The surface this nanobody covers on its target, a DUF952 domain-containing protein from Tistrella, spans an alanine-rich helix, neighboring strands and nearby loops. It offers small nonpolar side chains, exposed backbone and a few charges.

Target sequence: MSDITDRPAQAGEDKGWIFHFAEAARWAAANPGAYRGGRLCETDGFIHCSTAGQLAETARLHLKGRDDLLLLTIDVRRLGALLRWEPSRGGQLFPHIYGPLPSVAVVRTDPLPLGPDGLHIFPAHAGADGAGA

Starting nanobody: QVQLVESGGALVQPGGSLRLSCAASGFLSDRDMIRWYRQAPGKEREWVATILFRPPVTAYEDSVKGRFTISRDDARNTVYLQMNSLKPEDTAVYYCAKGDISIYPTESDLSWGQGTQVTVSS

Structure prediction before any mutation:
């Protein structure tokens, strides 16, 4: 996995990955085709996702201190019409998945531990270009 | 591939308790998850409980919450299902299965044990 991003571009390279902060217990309980996100996602009717560049701020603003999370890496090319890009925080477009998460769309899942400052430590493939500055 | 062997199935009275074991033949890593399933005669196999190792979490099907507890013995690569307050409707063959946390496990994605029979009857 160390060279899956053979030249991540500042612009233009499209790995086609988006990310979702999953409550580990809800992921543990999910059967194939049944995962629909956490309670907020059930209320809103879609799974909240982030681009790589949106991860650090989303975690800092909404998930600080949470030690019960997994990070799902999701391939947008496997989502079809379920994927919508919609304005949210700061007028930015955020990826939303309307429907249960297809099994084939999950590239990998990673633990999302806290560092000494209470902020999350992201896996390398998620933070190379967009962990915020 | 890691093999799984269930044990501990028995005939018990309603209200009784039973502890099932799922012994793995190899190392269970932090990326593994263990799920228990059960299948009653004439019924589809159904999920019962899951344990993840990192973060350490457990999850349960609603009808067993508060009665069943899934746990791990790190020293022996064994996962347990403690079953309390057993009811006749808990009668089933119980299977443990191993998958990777990154995969929605279909039955074909899991490594299955052979099953152990639990019978709850007076």
């Amino acid at each position: 996995m160390s060279d899956i991003t053979d030249r991540p571009a500042q612009a233009g390279e499209d790995k086609g990955w988006i990310f979702h902060f999953a409550e580990a217990a809800r992921w543990a309980a999910a059967n194939p085709g049944a995962y629909r996100g956490g309670r907020l996602c059930e209320t809103d009717g879609f799974i909240h996702c982030s681009t790589a560049g949106q991860l650090a701020e989303t975690a800092r603003l909404h998930l600080k201190g949470r030690d019960d999370l997994l990070l799902l890496t999701i391939d947008v090319r496997r989502l079809g019409a379920l994927l919508r890009w919609e304005p949210s925080r700061g007028g930015q477009l955020f990826p939303h998945i309307y429907g249960p998460l297809p099994s084939v769309a999950v590239v990998r899942t990673d633990p999302l531990p806290l560092g000494p400052d209470g902020l999350h430590i992201f896996p390398a493939h998620a933070g190379a270009d967009g962990a915020g500055a | 591939q890691v093999q799984l062997v269930e044990s501990g199935g028995a005939l018990v009275q309603p209200g009784g308790s039973l502890r099932l074991s799922c012994a793995a033949s190899g190392f269970l890593s932090d990326r593994d998850m263990i799920r228990w399933y059960r299948q009653a005669p004439g019924k589809e196999r159904e999920w019962v409980a899951t344990i993840l190792f990192r973060p350490p979490v457990t999850a349960y099907e609603d009808s067993v919450k508060g009665r069943f507890t899934i746990s791990r013995d790190d020293a022996r690569n064994t996962v347990y299902l403690q079953m309390n307050s057993l009811k006749p409707e808990d009668t089933a063959v119980y299977y443990c299965a191993k998958g990777d946390i990154s995969i929605y496990p279909t039955e074909s994605d899991l490594s299955w044990g052979q099953g152990t029979q639990v019978t709850v009857s007076s």

Residues are numbered sequentially along each chain, not by an antibody scheme. All structures and binding changes are computed rather than measured, reflecting how a structure prediction model judges each interface. Each mutant is built on and compared with the reference, the best design so far.

## Mutant 1: Ile101

We begin with isoleucine 101 to leucine, in the binder's CDR3 loop. The isoleucine's backbone hydrogen-bonds to target Trp27.

With this mutation, the complex is predicted to form about as readily, so the starting design remains the reference. Leu101 meets target Leu70 and Pro111, and its backbone bonds to Thr109, but binder Ser102 and Tyr104 lose contacts. Gains and losses may cancel.

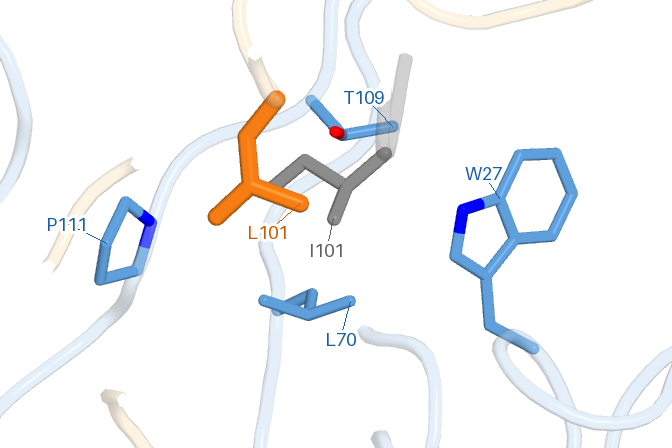
Isoleucine 101 (gray) to leucine (orange), with target Trp27, Leu70, Thr109 and Pro111 (blue). Dashes in these pictures mark polar contacts in a single prediction; the description keeps to bonds found in a majority of the models.

## Mutant 2: Pro105

Next is proline 105 to arginine, in CDR3. The proline only grazes target Pro32.

Make this mutation and predicted binding goes up sharply, giving a new reference. Arg105 lies against target Val106 and hydrogen-bonds to its backbone, while binder Ser102 trades its packing for a backbone bond with target Thr109. Arginine's reach probably helps, and removing proline may also free the loop.

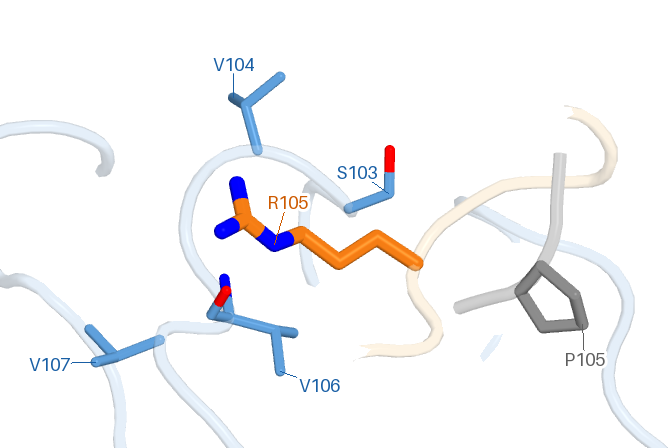
Proline 105 to arginine near target Ser103 and Val106, with the old binder overlaid on the new pose.

## Mutant 3: Arg54

Arginine 54 to serine shortens a CDR2 side chain that rests on target Pro111.

The prediction is that binding is essentially unchanged, and the reference stands. Ser54 only brushes target Leu70 and Pro111, suggesting that the arginine's contact adds little.

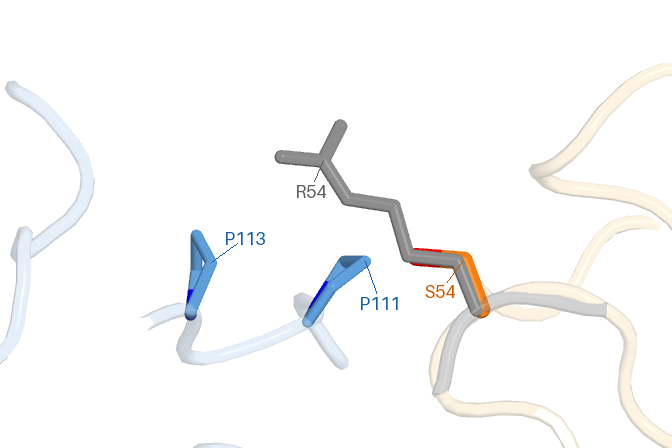
Arginine 54 to serine, beside target Pro111 and Pro113.

## Mutant 4: Arg105

Arginine 105 to tyrosine replaces the residue bonded to the backbone of target Val106.

The resulting complex is predicted to form far less readily. Tyr105 loses Val106 and merely skims target Pro32, probably because a rigid ring cannot follow arginine's path.

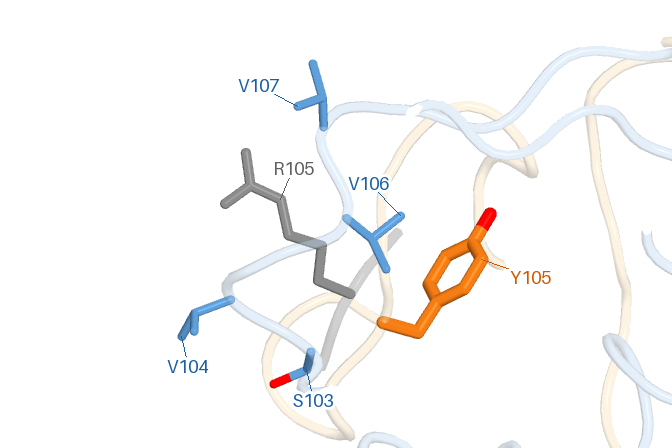
Arginine 105 to tyrosine, near target Ser103 and Val106.

## Mutant 5: Val57

Valine 57 to methionine alters a CDR2 residue nestled against Ala24 and Ala25 of the target helix.

Modelled binding goes down steeply. Met57 keeps target Ala24 but exchanges Ala25 for Asp68. Compact valine seems to fit this shallow surface better.

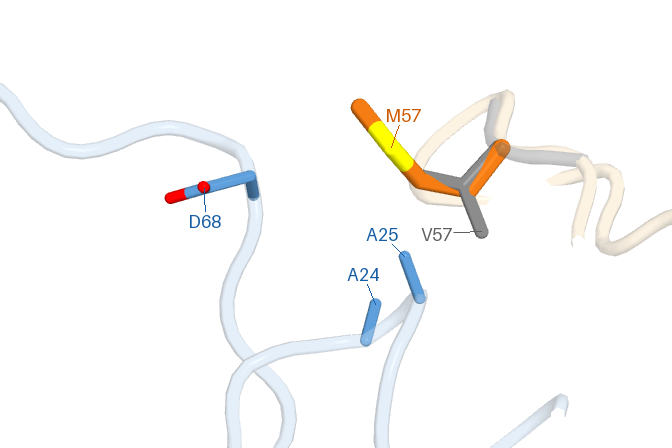
Valine 57 to methionine, with target Ala24, Ala25 and Asp68.

## Mutant 6: Ile101 and Ser102

This mutant pairs isoleucine 101 to leucine with serine 102 to glutamine. In the reference, Ile101 touches target Pro111, and Ser102 shares a backbone hydrogen bond with target Thr109.

The pair is expected to strengthen binding, and both mutations join Arg105 in the reference. Leu101 contacts target Leu70 and Thr109. Gln102 keeps the backbone bond, lies along target Arg108 and hydrogen-bonds to Asp110. Leucine alone was neutral earlier, which hints at glutamine's longer polar reach, but glutamine is not tested separately.

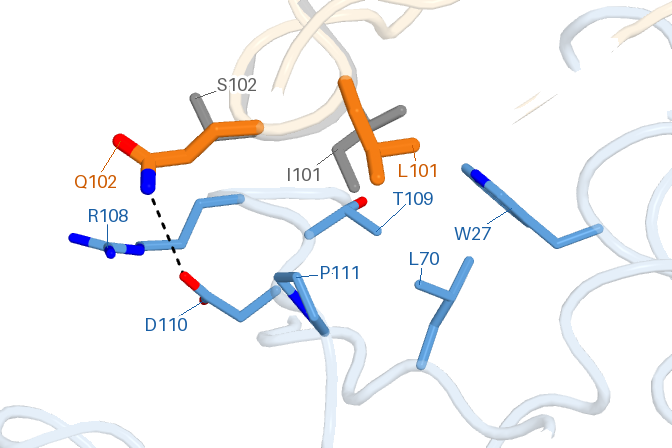
Isoleucine 101 to leucine and serine 102 to glutamine, with target Leu70 and Arg108 through Pro111.

## Mutant 7: Gln102 and Arg105

Glutamine 102 to tyrosine comes with arginine 105 to phenylalanine. The glutamine engages target Arg108, Thr109 and Asp110, and the arginine contacts target Val106.

With both mutations, the complex is predicted to form much less readily. Tyr102 touches target Pro111 without glutamine's hydrogen bonds, and Phe105 hardly reaches target Pro32 and Ser103. Either change could be responsible.

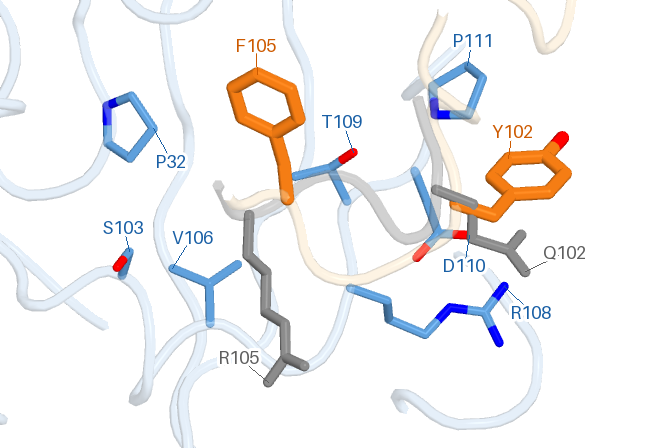
Glutamine 102 to tyrosine and arginine 105 to phenylalanine, with target Pro32, Val106 and Arg108 through Pro111.

## Mutant 8: Arg35

Arginine 35 to tyrosine changes CDR1, where the arginine hydrogen-bonds to target Asn31 and the backbone of Ala28.

Make this swap and computed binding falls sharply. The binder can no longer be placed reliably, so there are no new contacts to interpret. Arginine's bonds may anchor it at the helix's end.

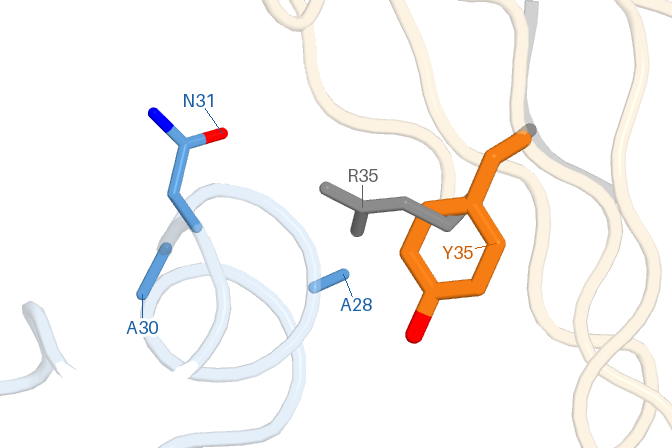
Arginine 35 to tyrosine, near target Ala28, Ala30 and Asn31.

## Mutant 9: Gln102 and Arg105

Glutamine 102 to glutamate and arginine 105 to tryptophan revisit the residues facing the target's Arg108 to Asp110 stretch and Val106.

The prediction is much weaker binding. Glu102 forms a salt bridge with target Arg108 but sits near the likewise negative Asp110, while Trp105 leaves Val106 for target Asn31 and Pro32. Binder Leu101 also loses target Leu70. Charge repulsion and the missing arginine are both plausible causes.

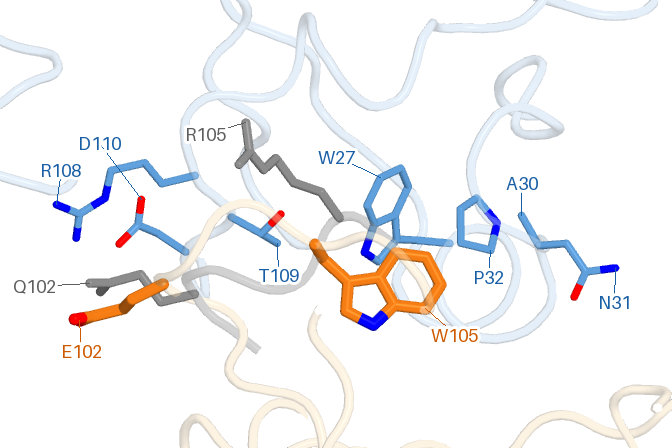
Glutamine 102 to glutamate and arginine 105 to tryptophan, with target Asn31, Pro32, Arg108 and Asp110.

## Mutant 10: Arg105

Arginine 105 to phenylalanine now appears alone, replacing the side chain that leans on target Val106.

The complex is expected to form far less readily. Phe105 settles against target Pro32 instead. All three aromatics tried here lose Val106, suggesting that Pro32 is a poor substitute.

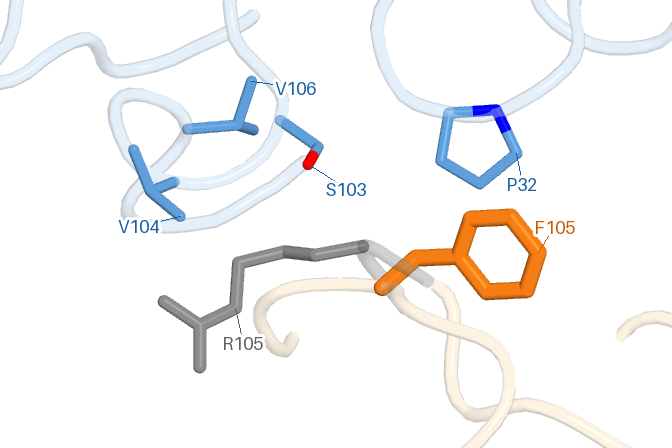
Arginine 105 to phenylalanine, with target Pro32 and Val106.

## Mutant 11: Leu52

Leucine 52 to isoleucine reshapes a CDR2 side chain touching target Ala28.

Predicted binding stays about level, and the reference keeps leucine. Ile52 holds the same contact, and binder Pro55 picks up target Leu70. A similarly sized hydrophobic residue apparently serves as well.

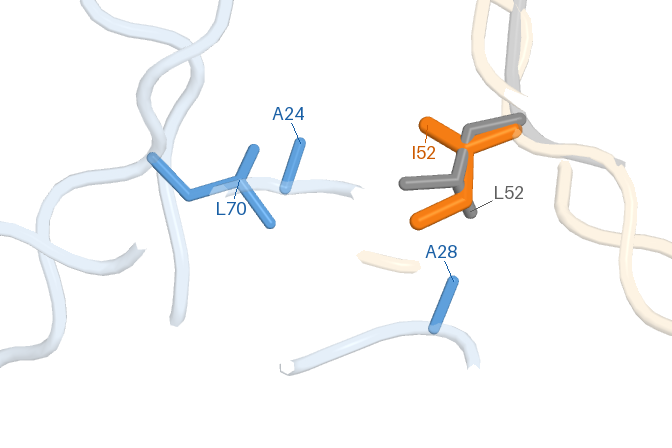
Leucine 52 to isoleucine, with target Ala24, Ala28 and Leu70.

## Mutant 12: Thr50 and Tyr104

Threonine 50 to valine in CDR2 accompanies tyrosine 104 to aspartate in CDR3. Thr50 touches target Ala28 and hydrogen-bonds to its backbone, while Tyr104 lightly brushes target Ala30 and Pro32.

Together they are predicted to weaken binding greatly. Val50 still touches Ala28 but lacks the bonding hydroxyl, and Asp104 finds no lasting partner. Binder Arg35 and Ala59 also lose contacts. The grip around the helix seems to loosen, though neither mutation can be singled out.

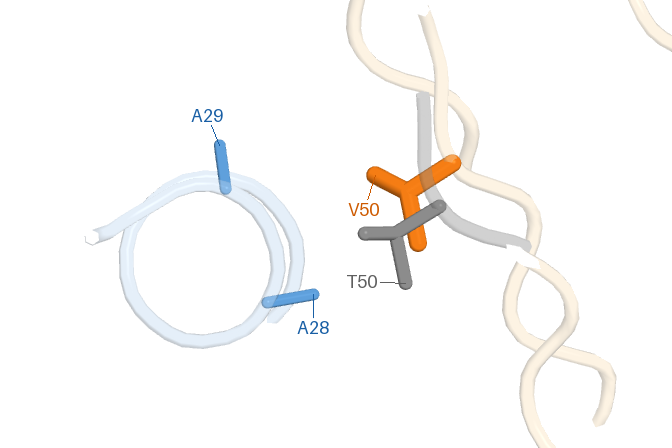
Threonine 50 to valine, beside target Ala28 and Ala29.

## Mutant 13: Arg35 and Ala59

Here arginine 35 to isoleucine joins alanine 59 to leucine. Arg35 bonds to target Ala28 and Asn31, and Ala59, in CDR2, sits against target Ala28 and Ala29.

The modelled complex forms much less readily, and no trustworthy arrangement emerges. Lost hydrogen bonds or crowding at the helix could explain it, but there are no contacts to check.

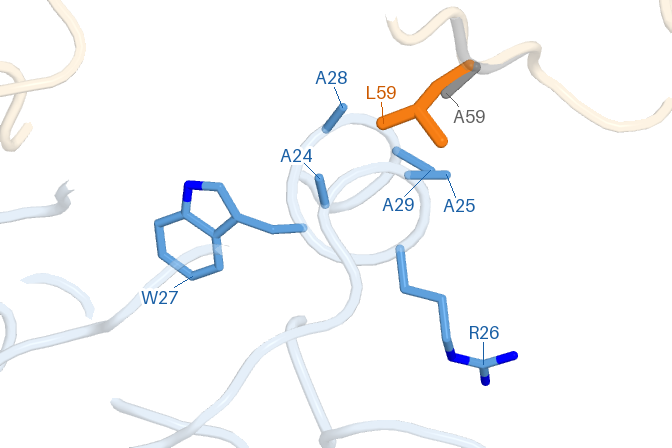
Alanine 59 to leucine beside target Ala24 through Ala29, with the mutant overlaid on the reference pose.

## Mutant 14: Leu101

Leucine 101 to tryptophan enlarges the side chain contacting target Leu70 and Thr109.

Make this mutation and predicted binding drops a long way. Trp101 keeps both partners and adds target Asp110 and Pro111, yet binder Leu52, Arg54 and Pro55 lose target Ala28, Pro111 and Ala24, respectively. The bulky ring may push CDR2 out of position.

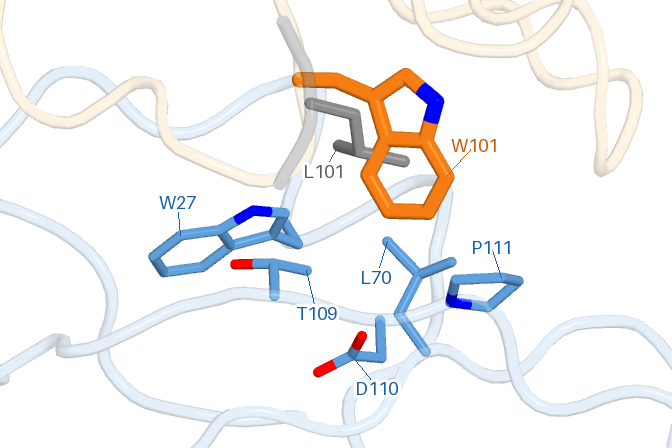
Leucine 101 to tryptophan, with target Leu70, Thr109, Asp110 and Pro111.

## Mutant 15: Arg54

Arginine 54 to lysine puts a different positive side chain where arginine meets target Pro111.

The expectation is little change in binding, so the reference stays. Lys54 retains that contact, and the backbone of binder Arg105 gains a hydrogen bond to target Ser103. As with serine, position 54 looks tolerant.

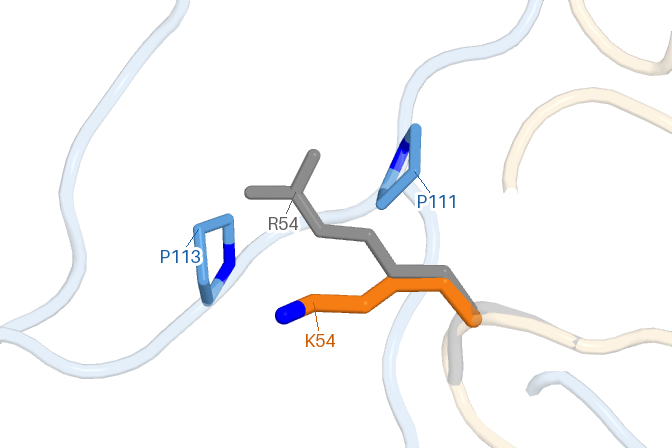
Arginine 54 to lysine, beside target Pro111 and Pro113.

## Mutant 16: Leu52

Leucine 52 to lysine introduces a charge where leucine contacts target Ala28.

This complex is predicted to form far less readily. The binder's placement becomes uncertain, so contacts cannot explain the result, but burying a charge against a nonpolar patch is probably costly.

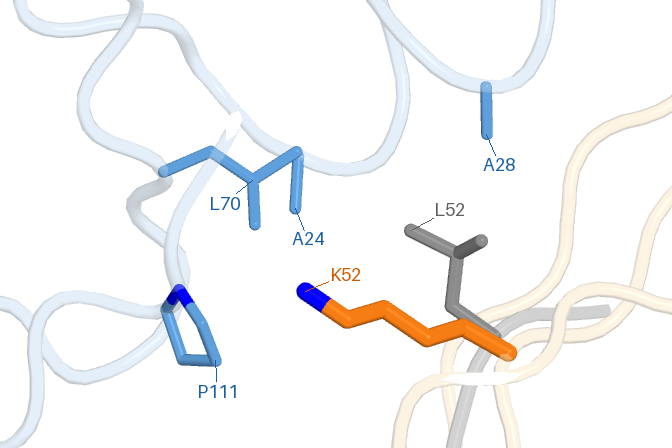
Leucine 52 to lysine near target Ala24, Ala28 and Leu70, with the mutant overlaid on the reference pose.

## What this target wants

The best design is mutant 6, carrying isoleucine 101 to leucine, serine 102 to glutamine and proline 105 to arginine. It is predicted to bind far better than the start, with a confidently modelled interface.

Final sequence: QVQLVESGGALVQPGGSLRLSCAASGFLSDRDMIRWYRQAPGKEREWVATILFRPPVTAYEDSVKGRFTISRDDARNTVYLQMNSLKPEDTAVYYCAKGDLQIYRTESDLSWGQGTQVTVSS

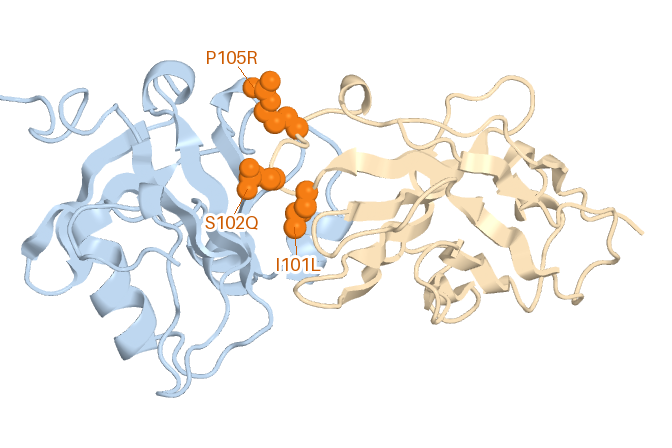
The final complex, with the target pale blue, the binder pale orange and the mutated side chains as orange spheres.

Around the target helix, the predictions favor a close nonpolar fit secured by hydrogen bonds. On the binder, that means compact Val57, leucine or isoleucine at 52, and Arg35 reaching target Ala28 and Asn31. Binder Thr50 and Ala59 also look worth keeping, though each is changed only alongside another mutation. Position 54 accepts arginine, lysine or serine.

Along the target strands and adjoining loop, they favor a medium-sized hydrophobic residue at binder position 101, neutral, polar glutamine at 102, and above all Arg105 against target Val106. They argue against aromatics at binder position 105, tryptophan at 101, methionine at 57, lysine at 52 and replacing Arg35. Extra contacts at one position seem to be worth little if they unseat the rest of the binder.